# Antibody variants against 4-diphosphocytidyl-2-C-methyl-D-erythritol kinase

The target, this kinase from Actinomycetes or possibly one domain of it: MSEAKNSTPSDRDVLDGTGRHPDEWFAFLDIAGASKWQHPQIVGWFATNADHLSNDWAESLAVRYEAARGMTVSE

The starting antibody Fv: VH: QVQLVQSGAEVKKPGASVKVSCKASGYTFTINILNWMRQAPGQGLEWMGWILLFIGDPTYADKFQGRVTFTLDTSISTAYMELSRLRSDDTAVYYCARYDFKGGELKEYWGQGTLVTVSS VL: DVVMTQSPLSLPVTLGQPASISCRSSQSVQDDGGYDFLHWYLQKPGQSPQLLIYLASNRESGVPDRFSGSGSGTDFTLKISRVEAEDVGVYYCMQNLQEPYTFGQGTKLEIK

Co-folded model of the target and the binder:
């Protein structure tokens, strides 16, 4: 429903759109073992589990998660 | 609604293997984890490991490494736990569990449990 | 392994009165983001365990607001403001910050 057009959502944007702060989503990724995943699985996880995320937002949050966890992003 | 349905109770002799199934209904597999736990009669809960759904990448608790195998059949939305070289202290109820987000709300689902009795 | 220690192990409570269960971990269950990977479960007689509280203080959908969780790091508390008959069972804390994921030994809540 929300039509946020920017590719880098603020923490407030994510909270308003999904009902959860990005750091809480990241905690659930940690629980899921995502530190052992590859980038596409993390993006797919957001797309599946966080309602109303655009592909750009899921991508942005995945990159942010990976950076916060010191993961190597293959590009 | 999401439901995890496990296979029925089993009686095994020491040295045998058991394979417990966990079928998801009302839900298709997504990228998420499925945990396996057990509970010996009158005892607390013990984590055995997890498997990443769709990918099939398992992680086993060290205690079970070498005796347990987690597998998936994604075509029928079913996960399996196989425990080999059974001993009497493997007698327990075995559970599968997962969590998902439905309508933005976290919900965790547990199977009904599978009693495995290992008797000499 | 992270050892989870609950107290009390047996908790008889008068109906309508508050109850409090303590859980202590042998090392911090808090991640770098400040989230405590500590969860509370209830196993009612004859049933599978059910999640009550996740990440220390968040109620799962459908859990009554008389249940609350608090604490951080190594010391956590589950509170029930007014115990009801359906609250009978064994309560477990569980951590999943570090493998193996570990449960407390359980607290049996009974109506006296």
């Amino acid at each position: 429903m929300s039509e946020a057009k920017n590719s880098t959502p603020s923490d407030r944007d994510v909270l308003d759109g999904t009902g959860r702060h990005p750091d809480e989503w990241f905690a659930f990724l940690d629980i899921a073992g995502a530190s052992k995943w590859q980038h596409p699985q993390i993006v797919g996880w957001f797309a599946t589990n966080a309602d109303h995320l655009s592909n750009d937002w899921a991508e942005s949050l995945a990159v942010r998660y990976e950076a916060a966890r010191g993961m190597t992003v293959s590009e | 609604q999401v439901q995890l349905v496990q296979s029925g109770a089993e009686v095994k002799k020491p040295g045998a293997s058991v394979k417990v199934s966990c079928k998801a209904s009302g839900y298709t597999f997504t990228i998420n984890i499925l945990n396996w736990m057990r509970q010996a009669p009158g005892q607390g809960l013990e984590w055995m490991g997890w498997i990443l759904l769709f990918i099939g990448d398992p992680t086993y608790a060290d205690k079970f490494q070498g005796r347990v195998t987690f597998t998936l059949d994604t075509s029928i939305s079913t996960a399996y736990m196989e425990l080999s070289r059974l001993r009497s202290d493997d007698t327990a109820v075995y559970y599968c569990a997962r969590y998902d987000f439905k309508g933005g709300e976290l919900k965790e689902y547990w199977g009904q449990g599978t009693l495995v009795t290992v008797s000499s | 392994d992270v050892v989870m220690t609950q107290s009390p192990l047996s908790l008889p409570v008068t109906l309508g009165q508050p109850a409090s269960i303590s859980c202590r971990s042998s090392q911090s269950v808090q991640d770098d983001g400040g989230y405590d990977f500590l969860h509370w479960y209830l196993q009612k007689p004859g049933q599978s365990p059910q999640l009550l509280i996740y990440l220390a203080s968040n109620r799962e959908s459908g859990v009554p607001d008389r249940f609350s969780g608090s604490g951080s790091g190594t010391d956590f508390t589950l509170k029930i403001s007014r115990v009801e008959a359906e609250d009978v069972g064994v309560y477990y804390c569980m951590q999943n910050l570090q493998e193996p994921y570990t449960f407390g030994q359980g607290t049996k809540l009974e109506i006296k």

The site is mostly helical. Target A27, F28, I31, A32, W37 and W45 offer nonpolar surface, while target R20, D30, K36, N49 and R69 supply charged and polar groups. Antibody residues are marked heavy or light and numbered sequentially along each chain.

All structures and shifts in binding here come from computation, with nothing measured. Each variant is compared with the template, the best design up to that point.

## Heavy I33L

Heavy I33, in CDR-H1, rests against target A32. What does moving its branch point, with leucine, do?

Result: The variant ranks higher and becomes the template. Leucine keeps the contact with target A32, while heavy I55 loses touch with target Q41. A side chain that branches farther from the backbone may fit more easily, though the contacts do not settle this.

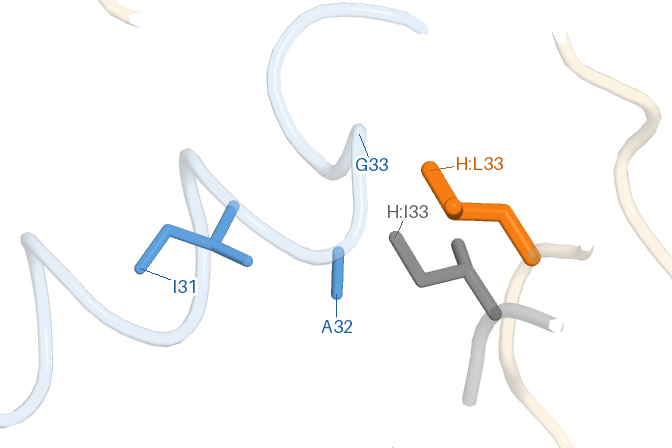
Heavy I33L, with the old side chain gray, the new one orange, and target I31, A32 and G33 blue. Dashes in these pictures mark polar contacts in a single prediction; some don't hold up in repeat predictions, and the text doesn't count them.

## Heavy F101H

Heavy F101, in CDR-H3, sits among target W25, F28, W45 and N49. How does histidine compare?

Result: It underperforms badly in silico, and the template stands. The model cannot place this variant reliably. A smaller, polar ring probably suits these largely aromatic surroundings poorly.

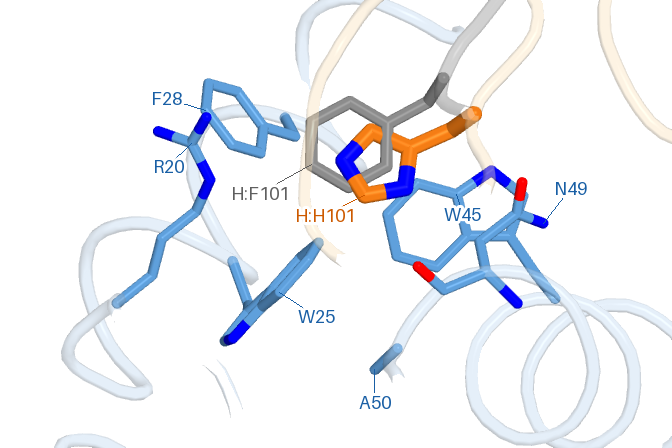
Heavy F101H with target W25, F28, W45 and N49.

## Light E99A

Light E99, in CDR-L3, forms a salt bridge with target K36 in the starting design but only grazes it in the template. What follows from trimming it to alanine?

Result: The edit is predicted to be harmful and is dropped. Alanine makes no lasting target contact, and light L55 shifts from target F28 to A27. The acid may offer a useful attraction to the lysine even without close contact.

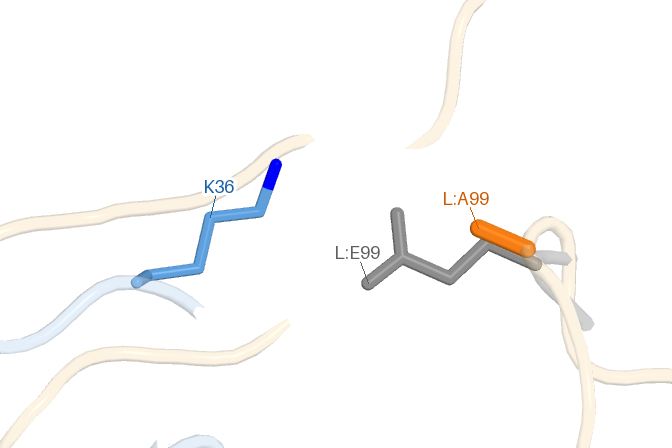
Light E99A with target K36.

## Light L55A

Light L55, in CDR-L2, lies against target F28 and I31. How does alanine fare here?

Result: By the model, this variant is far less likely to bind, so leucine stays. No dependable complex emerges. Shortening the side chain probably leaves hydrophobic target surface uncovered.

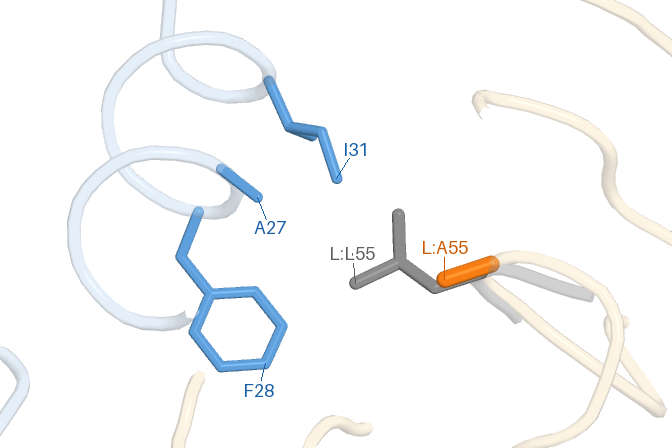
Light L55A, overlaid on the template's pose, with target A27, F28 and I31.

## Heavy L33R

Heavy L33 touches target A32. What happens with a long, positively charged arginine?

Result: The variant ranks far lower and is set aside. Its placement is uncertain, but a bulky charged group may be hard to accommodate beside nonpolar target I31 and A32.

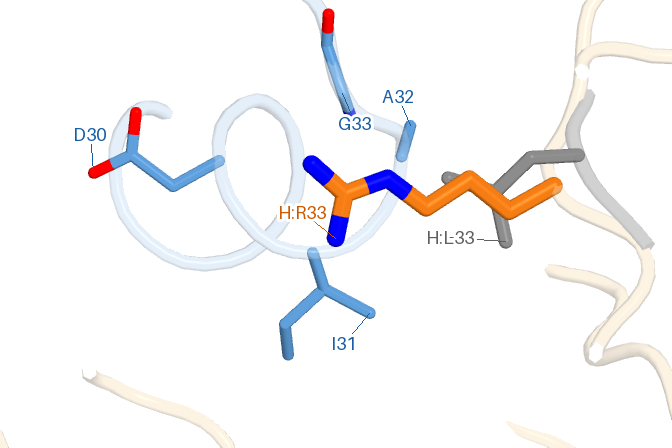
Heavy L33R with target D30, I31, A32 and G33.

## Light D31Y

Light D31, in CDR-L1, lies near another negative charge, target D30. What does an uncharged tyrosine change?

Result: The edit is predicted to be very harmful, and aspartate remains. The model offers no trustworthy arrangement. Any relief from repulsion may be outweighed by the ring's bulk or by lost attraction to target R69, the aspartate's salt-bridge partner in the starting design.

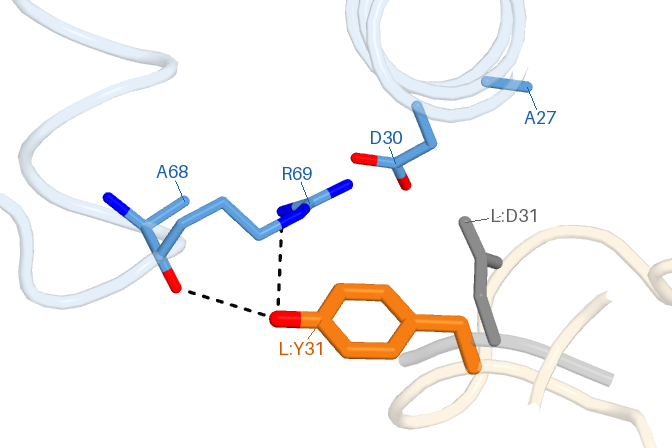
Light D31Y with target A27, D30 and R69.

## Heavy F101N

Heavy F101 contacts target W25, F28, W45 and N49. How does a small amide behave in its place?

Result: Asparagine ranks far below the template and is not kept. Its contacts cannot be assigned with confidence. It presumably lacks the broad nonpolar face that phenylalanine presents to the target's rings.

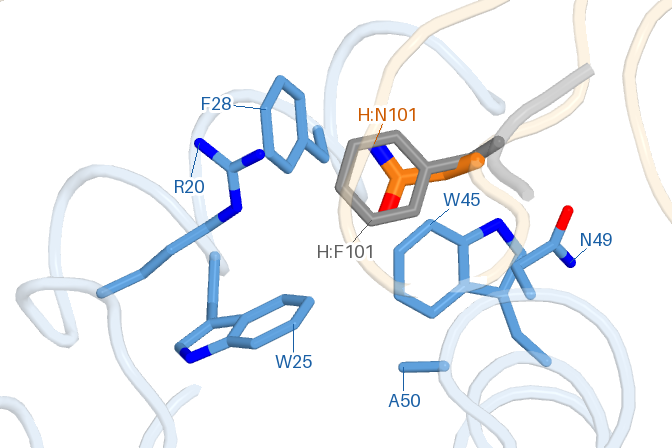
Heavy F101N with target W25, F28, W45 and N49.

## Heavy L52H

Heavy L52, in CDR-H2, leans on target W37. What does histidine do here?

Result: The edit is predicted to be harmless but brings no clear gain, so the template keeps leucine. Histidine still lies against target W37 and adds a hydrogen bond to it. That bond may only repay the cost of taking a polar ring out of water.

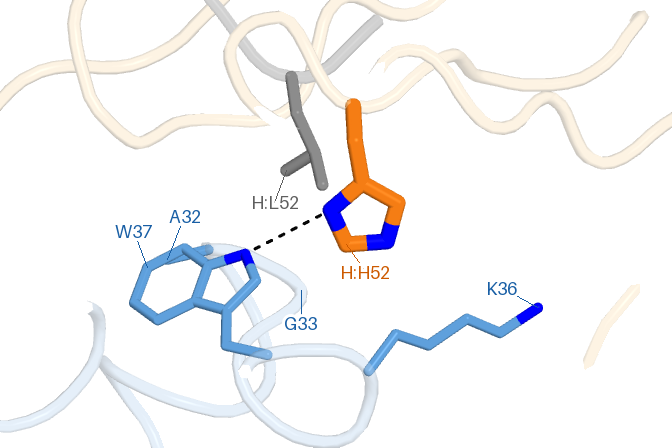
Heavy L52H with target G33, K36 and W37.

## Light Y35I

Light Y35, in CDR-L1, lies across target D23, E24 and A27. How does a compact isoleucine compare?

Result: It outperforms the template in silico and is carried forward. Isoleucine touches target D23 and A27, while the contact with target E24 drops out. A smaller aliphatic group may sit more comfortably on this helix, although no new contact explains the gain.

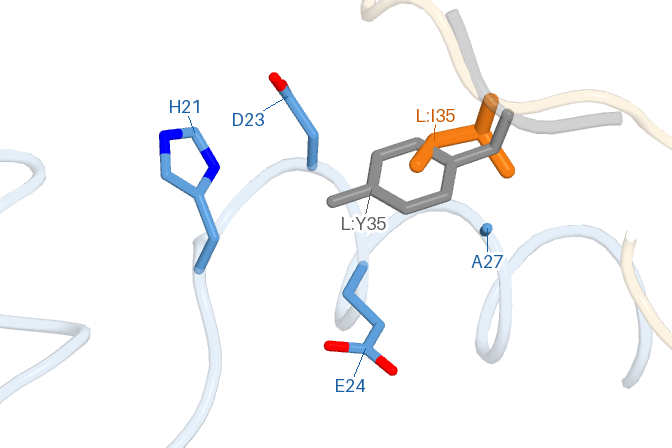
Light Y35I with target D23, E24 and A27.

## Light E99Y

In the current template, light E99 has no persistent contact with the target. What is the effect of tyrosine?

Result: Binding becomes much less likely, by the model, and glutamate stays. There is no reliable structure to explain why. Alanine and tyrosine both remove a negative charge that may complement target K36, and tyrosine might also crowd its neighbours.

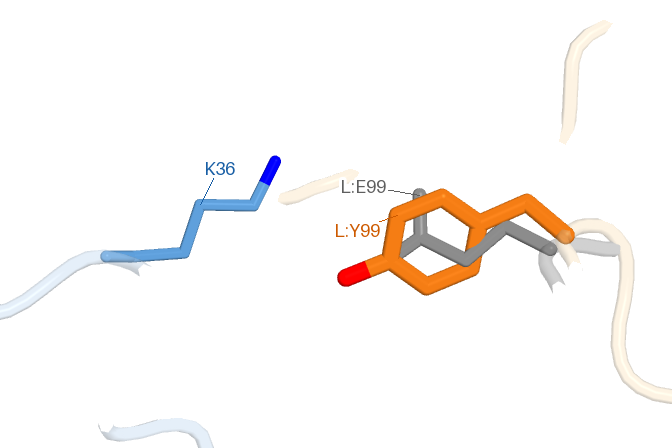
Light E99Y, overlaid on the template's pose, with target K36.

## Heavy L106H

Heavy L106, in CDR-H3, meets target F28 and I31. What happens when it becomes histidine?

Result: The variant underperforms by a wide margin in silico and is discarded. Its position on the target is unresolved. Unlike target W37, these side chains offer no hydrogen-bonding partner, so burying histidine here probably goes uncompensated.

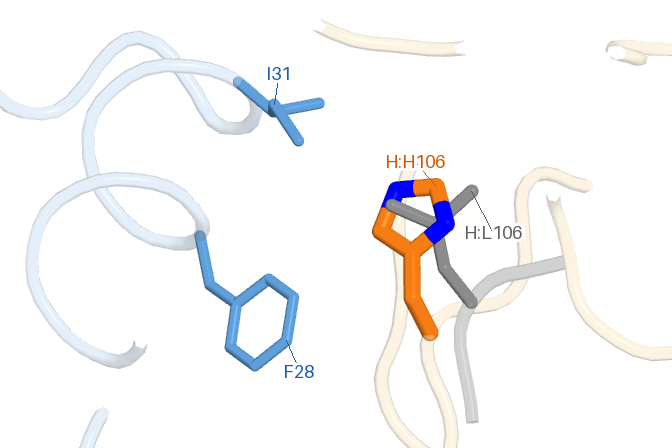
Heavy L106H with target F28 and I31.

## Heavy F101Y

Heavy F101 still nestles among target W25, F28, W45 and N49. What does adding a hydroxyl to its ring do?

Result: Tyrosine ranks far lower, leaving phenylalanine in place. The model settles on no convincing complex. Together with histidine and asparagine, this suggests a snug pocket with little tolerance for polar atoms.

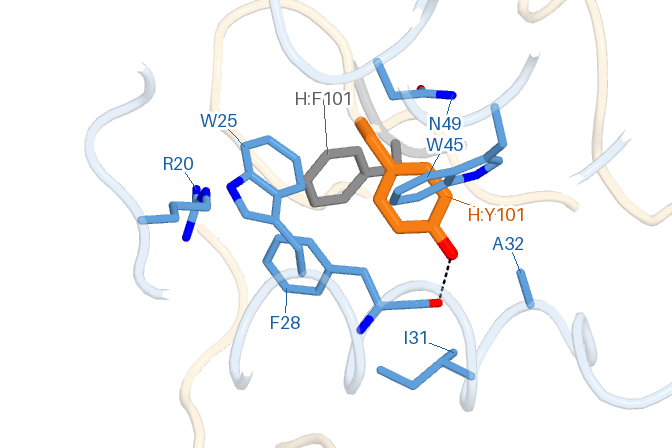
Heavy F101Y with target W25, F28, I31, A32, W45 and N49.

## Heavy N32D

Heavy N32, in CDR-H1, just brushes target A32 and W37. How does aspartate, similar in shape but charged, fare?

Result: The edit is predicted to be very helpful and joins the template. Aspartate settles against target A32. Heavy F101 gains target I31 and A32 while losing W25, heavy L52 reaches target K36, and light L55 loses target I31. The aspartate forms no salt bridge with the target, so the benefit may come from reseating the heavy-chain loops.

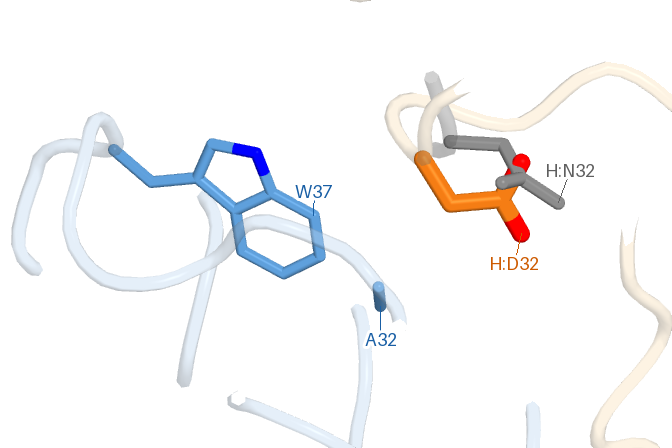
Heavy N32D with target A32 and W37.

## Heavy L33Q

Heavy L33 now both touches target A32 and shares a backbone hydrogen bond with it. What does glutamine change?

Result: The variant ranks about level with the template, which retains leucine. Glutamine preserves those interactions and adds a hydrogen bond to the backbone of target I31. Given the isoleucine and arginine results, the position seems to prefer a neutral, medium-sized side chain unbranched near the backbone.

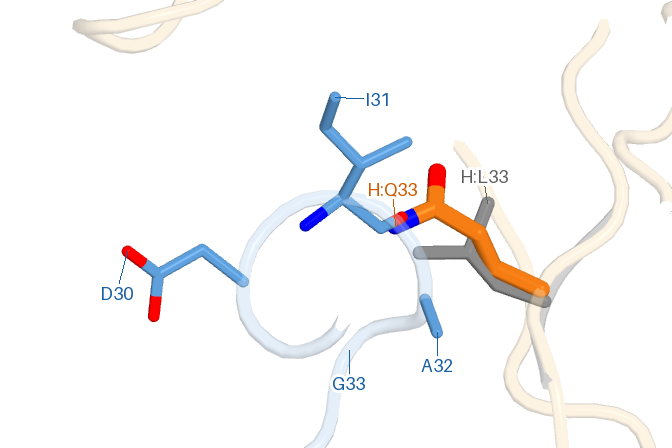
Heavy L33Q with target I31, A32 and G33.

## Heavy G104M

Heavy G104, in CDR-H3, hydrogen-bonds through its backbone to target R20 and to the backbone of target N49. What comes of giving it a methionine side chain?

Result: Performance in silico is essentially unchanged, and glycine stays. Methionine keeps the backbone bonds and reaches target W25 and A50. Elsewhere, heavy L52 loses target W37, and light N58 loses its hydrogen bond to target R20. The gains and losses may cancel.

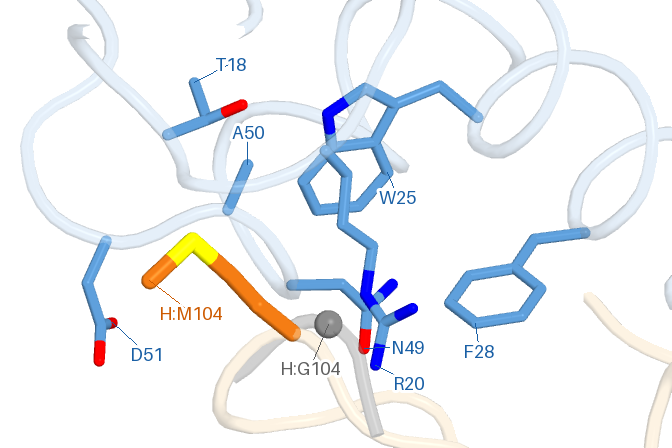
Heavy G104M with target R20, W25, N49 and A50.

## Heavy N32D, heavy I33L and light Y35I together

The best design overall carries these edits. It ranks far above the start, and its interface is predicted with confidence.

Its sequence: VH: QVQLVQSGAEVKKPGASVKVSCKASGYTFTIDLLNWMRQAPGQGLEWMGWILLFIGDPTYADKFQGRVTFTLDTSISTAYMELSRLRSDDTAVYYCARYDFKGGELKEYWGQGTLVTVSS VL: DVVMTQSPLSLPVTLGQPASISCRSSQSVQDDGGIDFLHWYLQKPGQSPQLLIYLASNRESGVPDRFSGSGSGTDFTLKISRVEAEDVGVYYCMQNLQEPYTFGQGTKLEIK

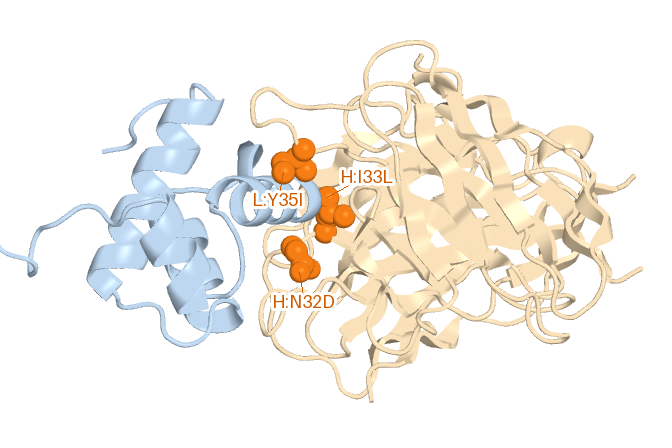
The final complex, with the target pale blue, the antibody pale orange, and side chains that differ from the start as orange spheres.

## What this target wants from a binder

The predictions favor a nonpolar core around target F28 and I31. Heavy 101 calls for phenylalanine, which also meets target A32, W45 and N49, and leucines suit heavy 106 and light 55. Heavy Y99, light F37 and light Y54 also line this patch, and the CDR-H3 backbone hydrogen-bonds to target R20 and N49, though no variant isolates these contributions.

Beside target A32, the model prefers aspartate at heavy 32 and leucine or glutamine at heavy 33. Near target D23 and A27, it prefers isoleucine to tyrosine at light 35. It also favors keeping the acids at light 31 and 99, even where their contacts look awkward or negligible. Heavy 52 tolerates histidine and heavy 104 methionine, but their added contacts bring no clear predicted gain.

The predictions argue against polar replacements at heavy 101 or 106, alanine at light 55 or 99, arginine at heavy 33, and tyrosine at light 31 or 99.